# Substitutions in a minibinder against an archaeal Rieske protein

The target is a Rieske domain-containing protein from Archaea.

Target sequence: MPRLAKVAAVEEISPGEMKSFEIDGRQILVANVEGKYYAMDALCSHDFWDLSEGTLEGNKVVCPGHAAVWNLETGTAEFDEELKPLTTYKIFVREGFVYLELD

Starting minibinder: SLRGLYRILRRIYEDLRDKLRDAGFRRQADQLERAFDRFERAYNRGLRLRDVERYRDAVEEVRDEIRDEHLRREIAMDIRAIFRLLDALRRALQ

Structure prediction before any mutation:
Amino acid sequence: MPRLAKVAAVEEISPGEMKSFEIDGRQILVANVEGKYYAMDALCSHDFWDLSEGTLEGNKVVCPGHAAVWNLETGTAEFDEELKPLTTYKIFVREGFVYLELD
Amino acid sequence: SLRGLYRILRRIYEDLRDKLRDAGFRRQADQLERAFDRFERAYNRGLRLRDVERYRDAVEEVRDEIRDEHLRREIAMDIRAIFRLLDALRRALQ
């Protein structure tokens, strides 16, 4: 059965913003892209930079380490070598709060 | 954002410049620094597509002047990161 985690009020993550949250010992990035929320593992699999310290470009995040470009929809990266995909999470808004679906 | 991309680009440029200097390639490091100074001024006044392309050309020129195989391997990731950031800047300006 998937477990739901309340992450933040919708107002805490404005359009164009992203933040990292610690949930169940994991760092999870939540991004607001023009009103749509995305969730993905926050730690870049190449060098473990927190992606929330990078920059949000459309539905992609540019890693602050060596500019690996992570796709928020797929968890895959554009980089010099193949990187281990990051997990993406189901995310939804209910009664003014953002929730993640965890396993 | 242009500001976020610029911030990351600046840090990676600084790392590359320092690697070149530490390896004894001071002329190439100075060349890169002059190119970045021009880019920074363009960014401060209103970055245009031509400014992005000029900086890309300058970085390529510096890369091509480094013939030392060991140094080329050491800077390769920094160079490719710069190119990815310049691609992102180009997209953001269009």

All structures and binding outcomes here are computed predictions, with no measured affinities behind them.

## Helix 4 contacts and the helix 3 scaffold

The first variant makes the substitution M77Y in binder helix 4, where methionine lies against target H46, H66 and F79. It is predicted to weaken binding, so the starting sequence remains the working design. Tyrosine keeps F79 and hydrogen-bonds to target E81 but leaves the histidines, and the new bond probably does not repay that lost packing.

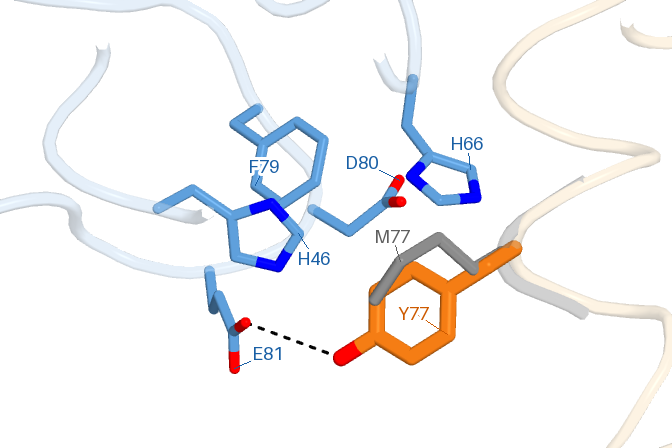
M77Y beside target H46, H66, F79 and E81, with the old side chain gray, the new one orange and target residues blue. These views use one predicted model apiece and draw its polar contacts as dashes; a bond that most other predictions lack is treated as absent in the text.

L49I changes a helix 3 leucine that has no lasting contact with the target. The predicted effect is neutral, and leucine stays. Isoleucine makes no steady contact either, and the scaffold seems to accept this similar hydrophobic side chain.

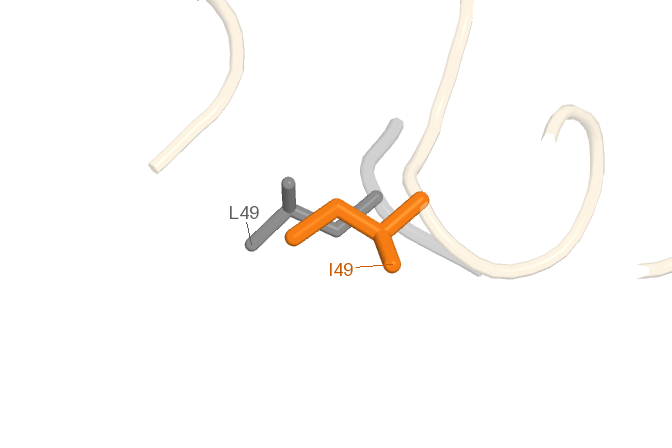
L49I in the binder, with no target residue near enough to draw.

M77Y is next paired with A92R, replacing both the methionine against target H46, H66 and F79 and a helix 4 alanine with no regular partner. Together they are predicted to strengthen binding, and both enter the working design. Y77 meets target F79, D80 and E81, while R92 lies against target E57 and forms a salt bridge with it. Since M77Y alone is unfavorable, the gain points to R92, whose long, positive side chain reaches a carboxylate that alanine cannot.

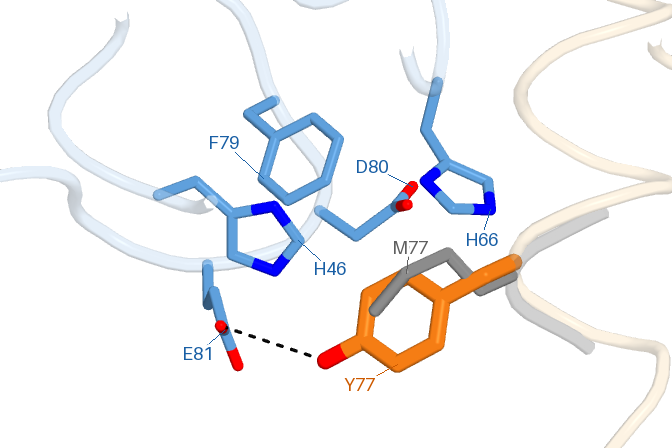
M77Y in the paired variant, among target H46, H66, F79, D80 and E81.

## Helices 1 and 4 across the target's strands and loops

G4I and D78Q alter a helix 1 glycine that grazes target T55 and a helix 4 aspartate that hydrogen-bonds to target H66. The pair is predicted to be strongly deleterious and is dropped. The binder can no longer be placed reliably; crowding near T55 or loss of the histidine bond could be responsible.

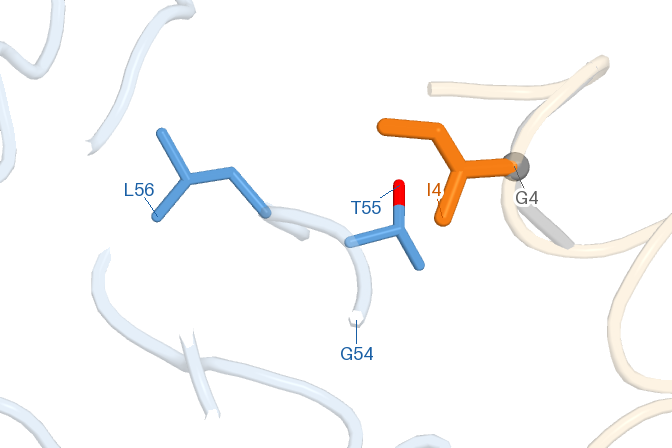
G4I near target G54, T55 and L56, with the variant overlaid on the working design's pose.

R92Y puts tyrosine in place of the arginine paired with target E57. Predicted binding weakens sharply, so arginine is kept. The tyrosine only brushes E57, which suggests that an uncharged ring is no replacement for the salt bridge.

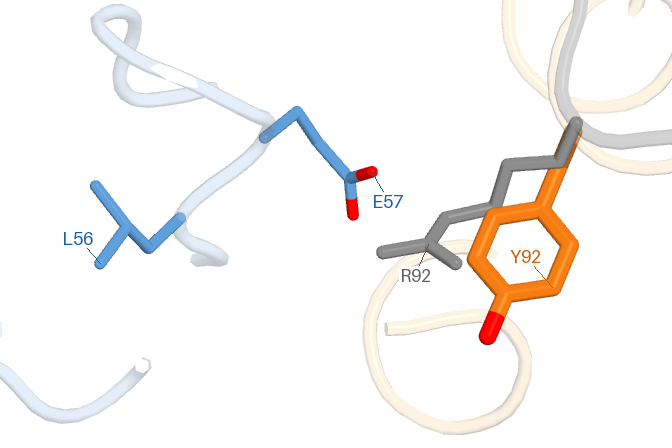
R92Y beside target L56 and E57.

I12M changes a helix 1 residue in glancing contact with target G65 and H66, and comes with L49P, away from the interface. This variant is predicted to weaken binding greatly and is set aside. No dependable complex emerges. Proline lacks the amide hydrogen that helical bonding needs and may disrupt helix 3, though the methionine could also contribute.

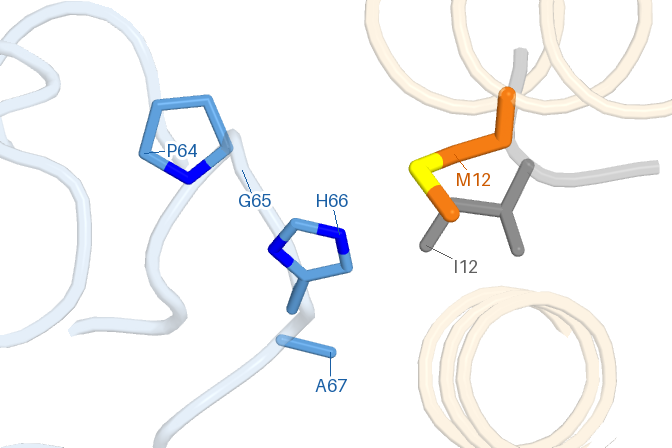
I12M next to target P64, G65, H66 and A67.

In helix 1, R11 rests on target W49 and hydrogen-bonds to the backbone of target P64 and G65. Replacing it, as R11F, is predicted to be highly deleterious, and R11 stays. The binding geometry becomes uncertain, plausibly because phenylalanine has no side-chain donor for the loop's carbonyl oxygens.

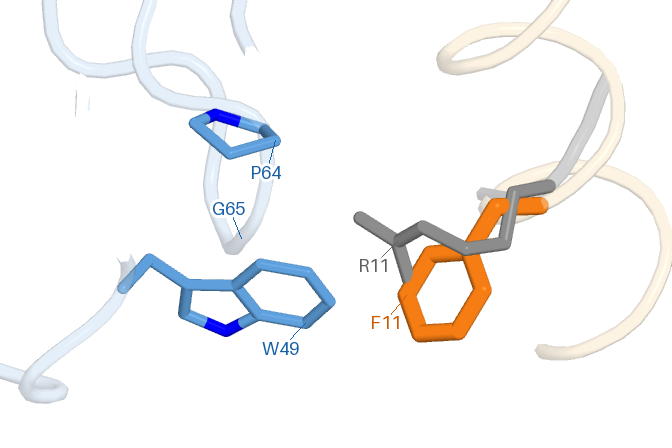
R11F with target W49, P64 and G65.

R84A shortens a helix 4 arginine that bonds to the backbone of target H66 and A67, packs against A67 and F79, and pairs with D80. A large loss of binding is predicted, and the substitution is rejected. The binder finds no well-defined position. Alanine offers neither the reach nor the polar groups for those interactions, so R84 looks like an anchor.

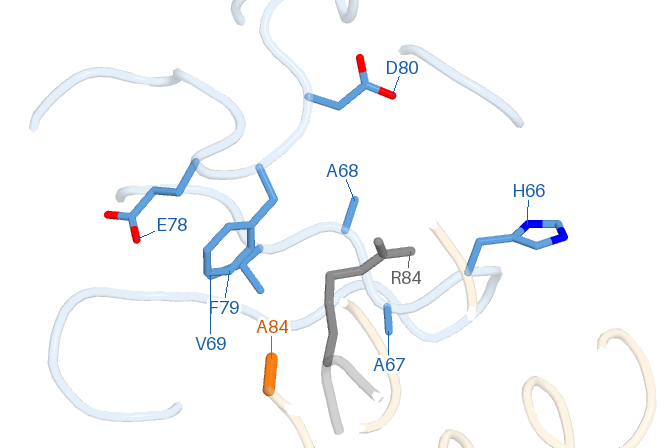
R84A among target H66, A67, V69, F79 and D80.

R11Q and R80E replace the arginine at target W49, P64 and G65 and the helix 4 arginine salt-bridged to target D80. The combination is predicted to weaken binding severely and goes no further. Its contacts cannot be read with confidence. Glutamine may be too short for the loop, and glutamate may repel D80, but the effects cannot be separated.

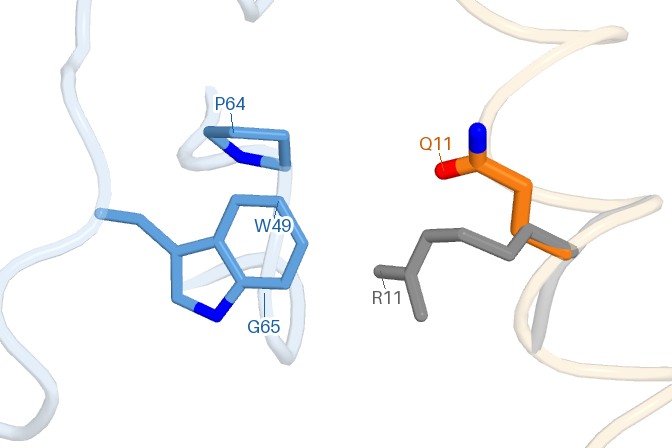
R11Q by target W49, P64 and G65, superposed on the working design's pose.

I8V trims a helix 1 isoleucine seated on target G54, T55 and P64, while R11E reverses the charge beside target W49, P64 and G65. The prediction is strongly deleterious, leaving the working design unchanged. There is no trustworthy placement to inspect, but valine would fill less space and a carboxylate cannot donate hydrogen bonds to backbone carbonyls.

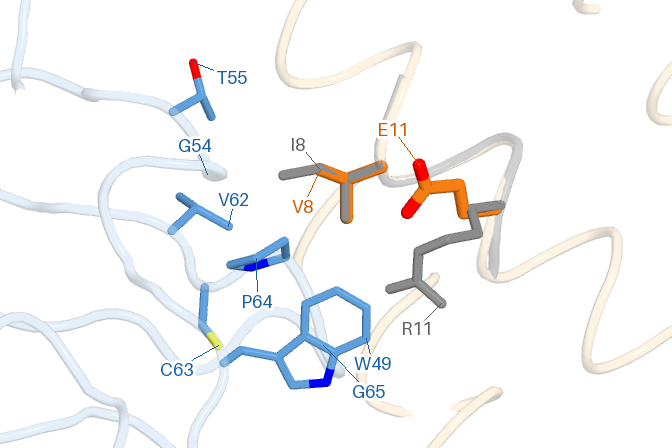
I8V and R11E laid onto the working design's pose, near target W49, G54, T55, P64 and G65.

R80K and R92M change the arginines that pair with target D80 and E57, respectively. Binding is predicted to be much weaker, and neither is retained. The docking is unresolved. Lysine keeps its charge whereas methionine has none, so in light of R92Y the lost E57 bridge is the likelier cause, although this pair does not isolate it.

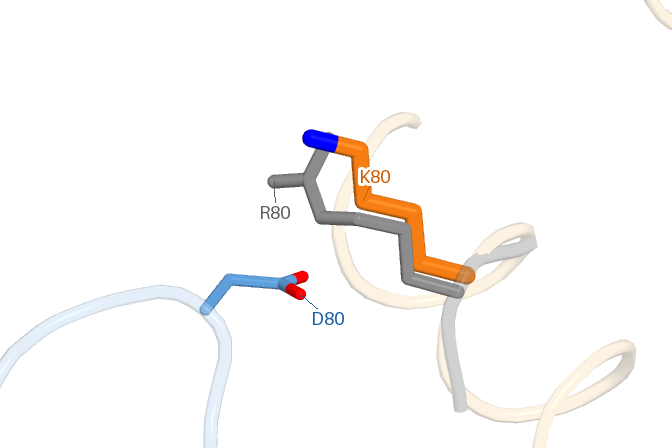
R80K opposite target D80.

R80W and R84F put aromatic rings in place of the arginines flanking target D80, the latter also bonded to the backbone of target H66 and A67. This is predicted to be very deleterious and is discarded. No convincing bound arrangement remains. Losing R84 might suffice, as it does in R84A, so little can be said about the tryptophan.

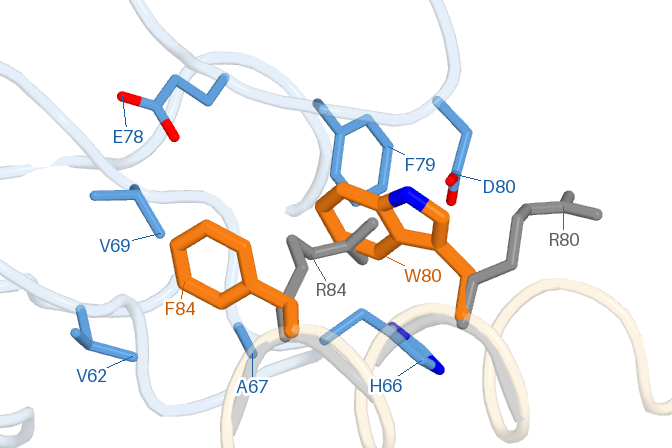
R80W and R84F overlaid on the working design's pose, with target H66, A67, F79 and D80.

L5K and R7S act on helix 1, where leucine covers target T55 and E57 and arginine bonds to the backbone of target E53 and G54. They are predicted to weaken binding markedly, and both original residues stay. The binder's orientation is left in doubt. Lysine may pack poorly on the strand, serine may fall short of the backbone, or both.

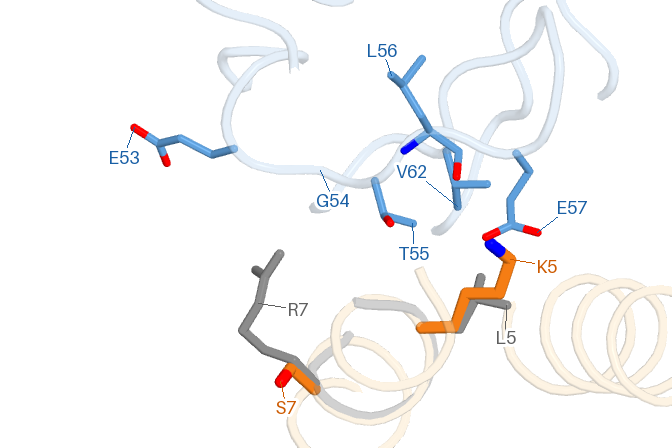
L5K and R7S near target E53, G54, T55 and E57, superposed on the working design's pose.

## Helix 4 at the target's F79 and D80 loop

Y77I replaces the tyrosine that touches target F79 and D80 and hydrogen-bonds to E81. It is predicted to be beneficial and joins the working design. Isoleucine keeps F79 and restores contact with target H66, although binder R84 stops packing against target A67. A compact hydrophobic group between H66 and F79 appears to suit this site better than a polar bond to E81.

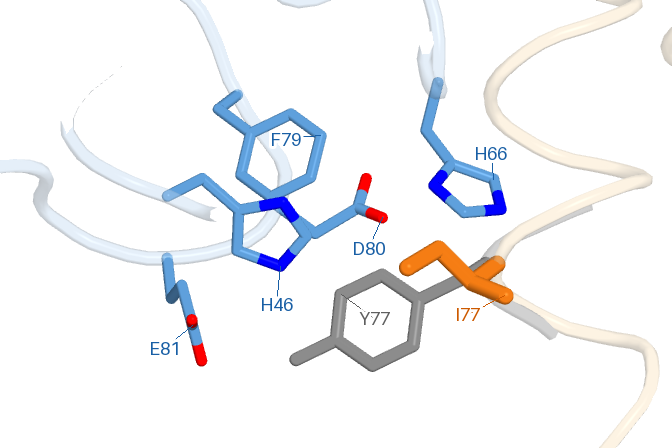
Y77I among target H46, H66, F79, D80 and E81.

R80G removes a side chain that, in this working design, leans on target D80 without a salt bridge. The change is predicted to strengthen binding and is carried forward. Glycine hardly reaches D80, so the contacts do not explain the gain. Binder R84 still pairs with that aspartate, which may be why R80 is dispensable.

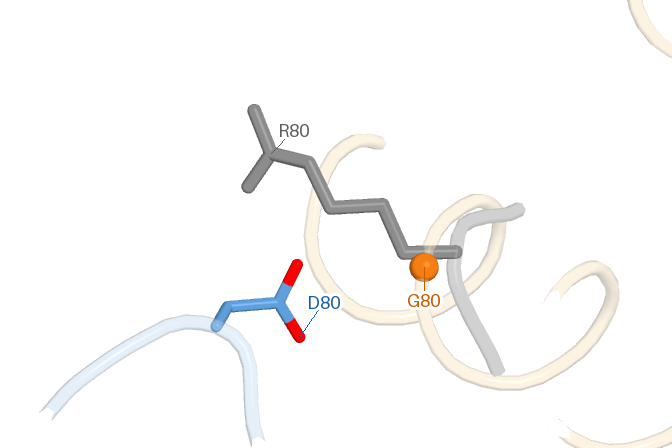
R80G beside target D80.

## Helix 1 from the T55 strand to the P64 loop

L2R changes a leucine near the binder's N-terminus that has no persistent target contact. It is predicted to be neutral and is not adopted. The arginine merely skims target E57, suggesting that a nearby positive charge adds little unless it forms a stable pair.

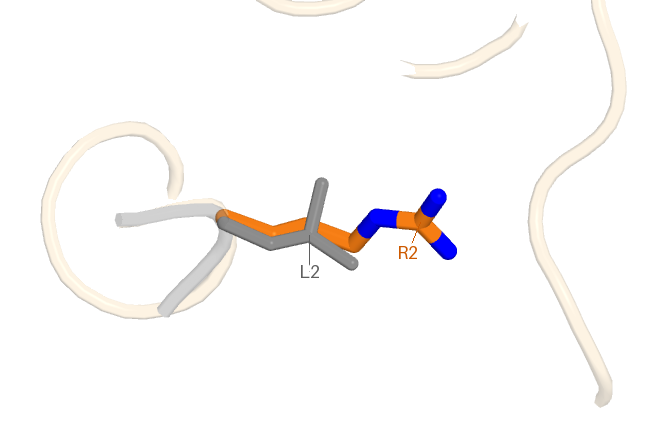
L2R in the binder, with no target residue within drawing range.

L5I swaps the leucine lying across target T55 and E57 for its isomer. Weaker binding is predicted, so leucine remains. Isoleucine holds E57 but loses T55, probably because branching closer to the backbone fits this strand less well.

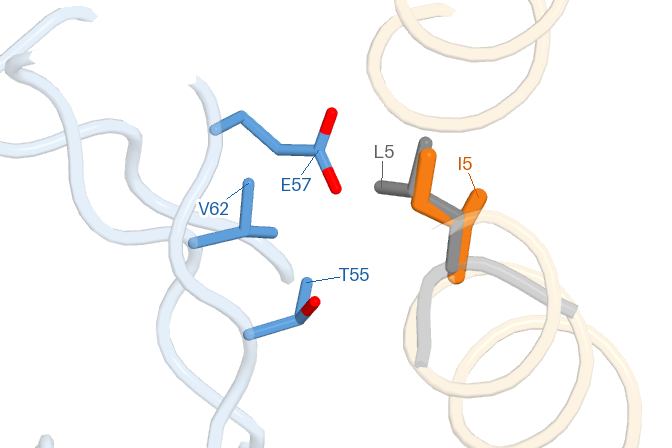
L5I against target T55, E57 and V62.

R11K replaces an arginine that now hydrogen-bonds to the backbone of target P64. The substitution is predicted to be neutral, and the working design keeps arginine. Lysine packs against target W49 and bonds to the G65 backbone instead, so another long, positive donor can apparently serve the same loop.

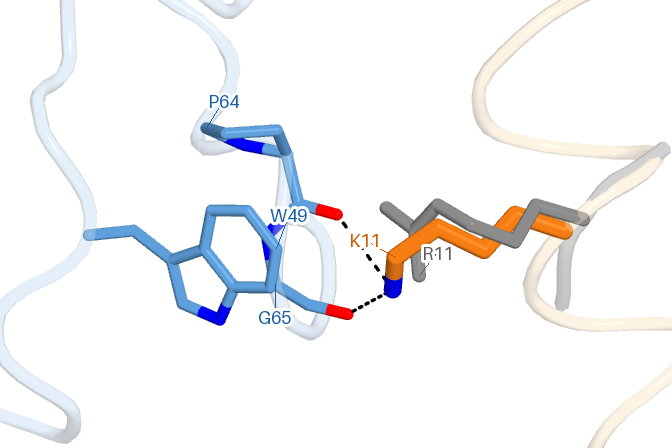
R11K with target W49, P64 and G65.

## The interface as a whole

The best design carries M77I, R80G and A92R, and is predicted to bind far better than the starting sequence.

Final design: SLRGLYRILRRIYEDLRDKLRDAGFRRQADQLERAFDRFERAYNRGLRLRDVERYRDAVEEVRDEIRDEHLRREIAIDIGAIFRLLDALRRRLQ

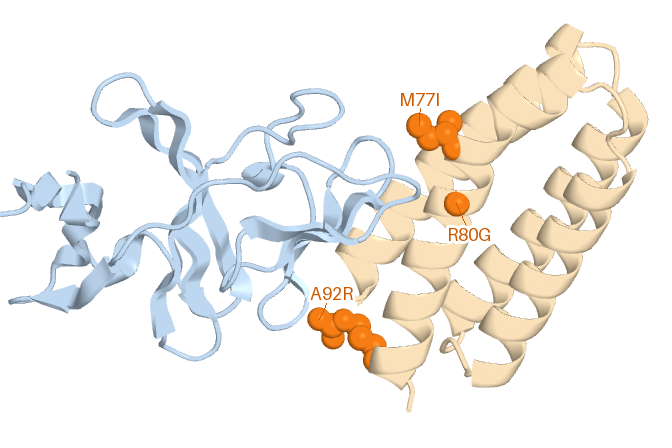
The final complex, with the target pale blue, the binder pale orange and side chains that differ from the start as orange spheres.

The predictions favor long, positive side chains placed where they reach a specific carboxylate or backbone carbonyl. Arginine at binder position 84 ties the target's H66 and A67 backbone to D80, arginine at 92 pairs with target E57, and either arginine or lysine at 11 engages the target's P64 and G65 loop. Charge elsewhere is less useful: it adds nothing evident at position 2, and glycine is preferred to arginine at 80.

They also favor closely fitted aliphatic groups: leucine at binder position 5 across target T55 and E57, and isoleucine rather than tyrosine at 77 against target H66 and F79. Binder S1, R7, I8, I12, A81 and L85 complete the modelled interface, though none is tested alone.

The clearest things to avoid are aromatic replacements at 11 and 92 and truncation at 84. Bulk at position 4, loss of binder D78 and proline in helix 3 also merit caution, although the predictions against them come only from paired substitutions.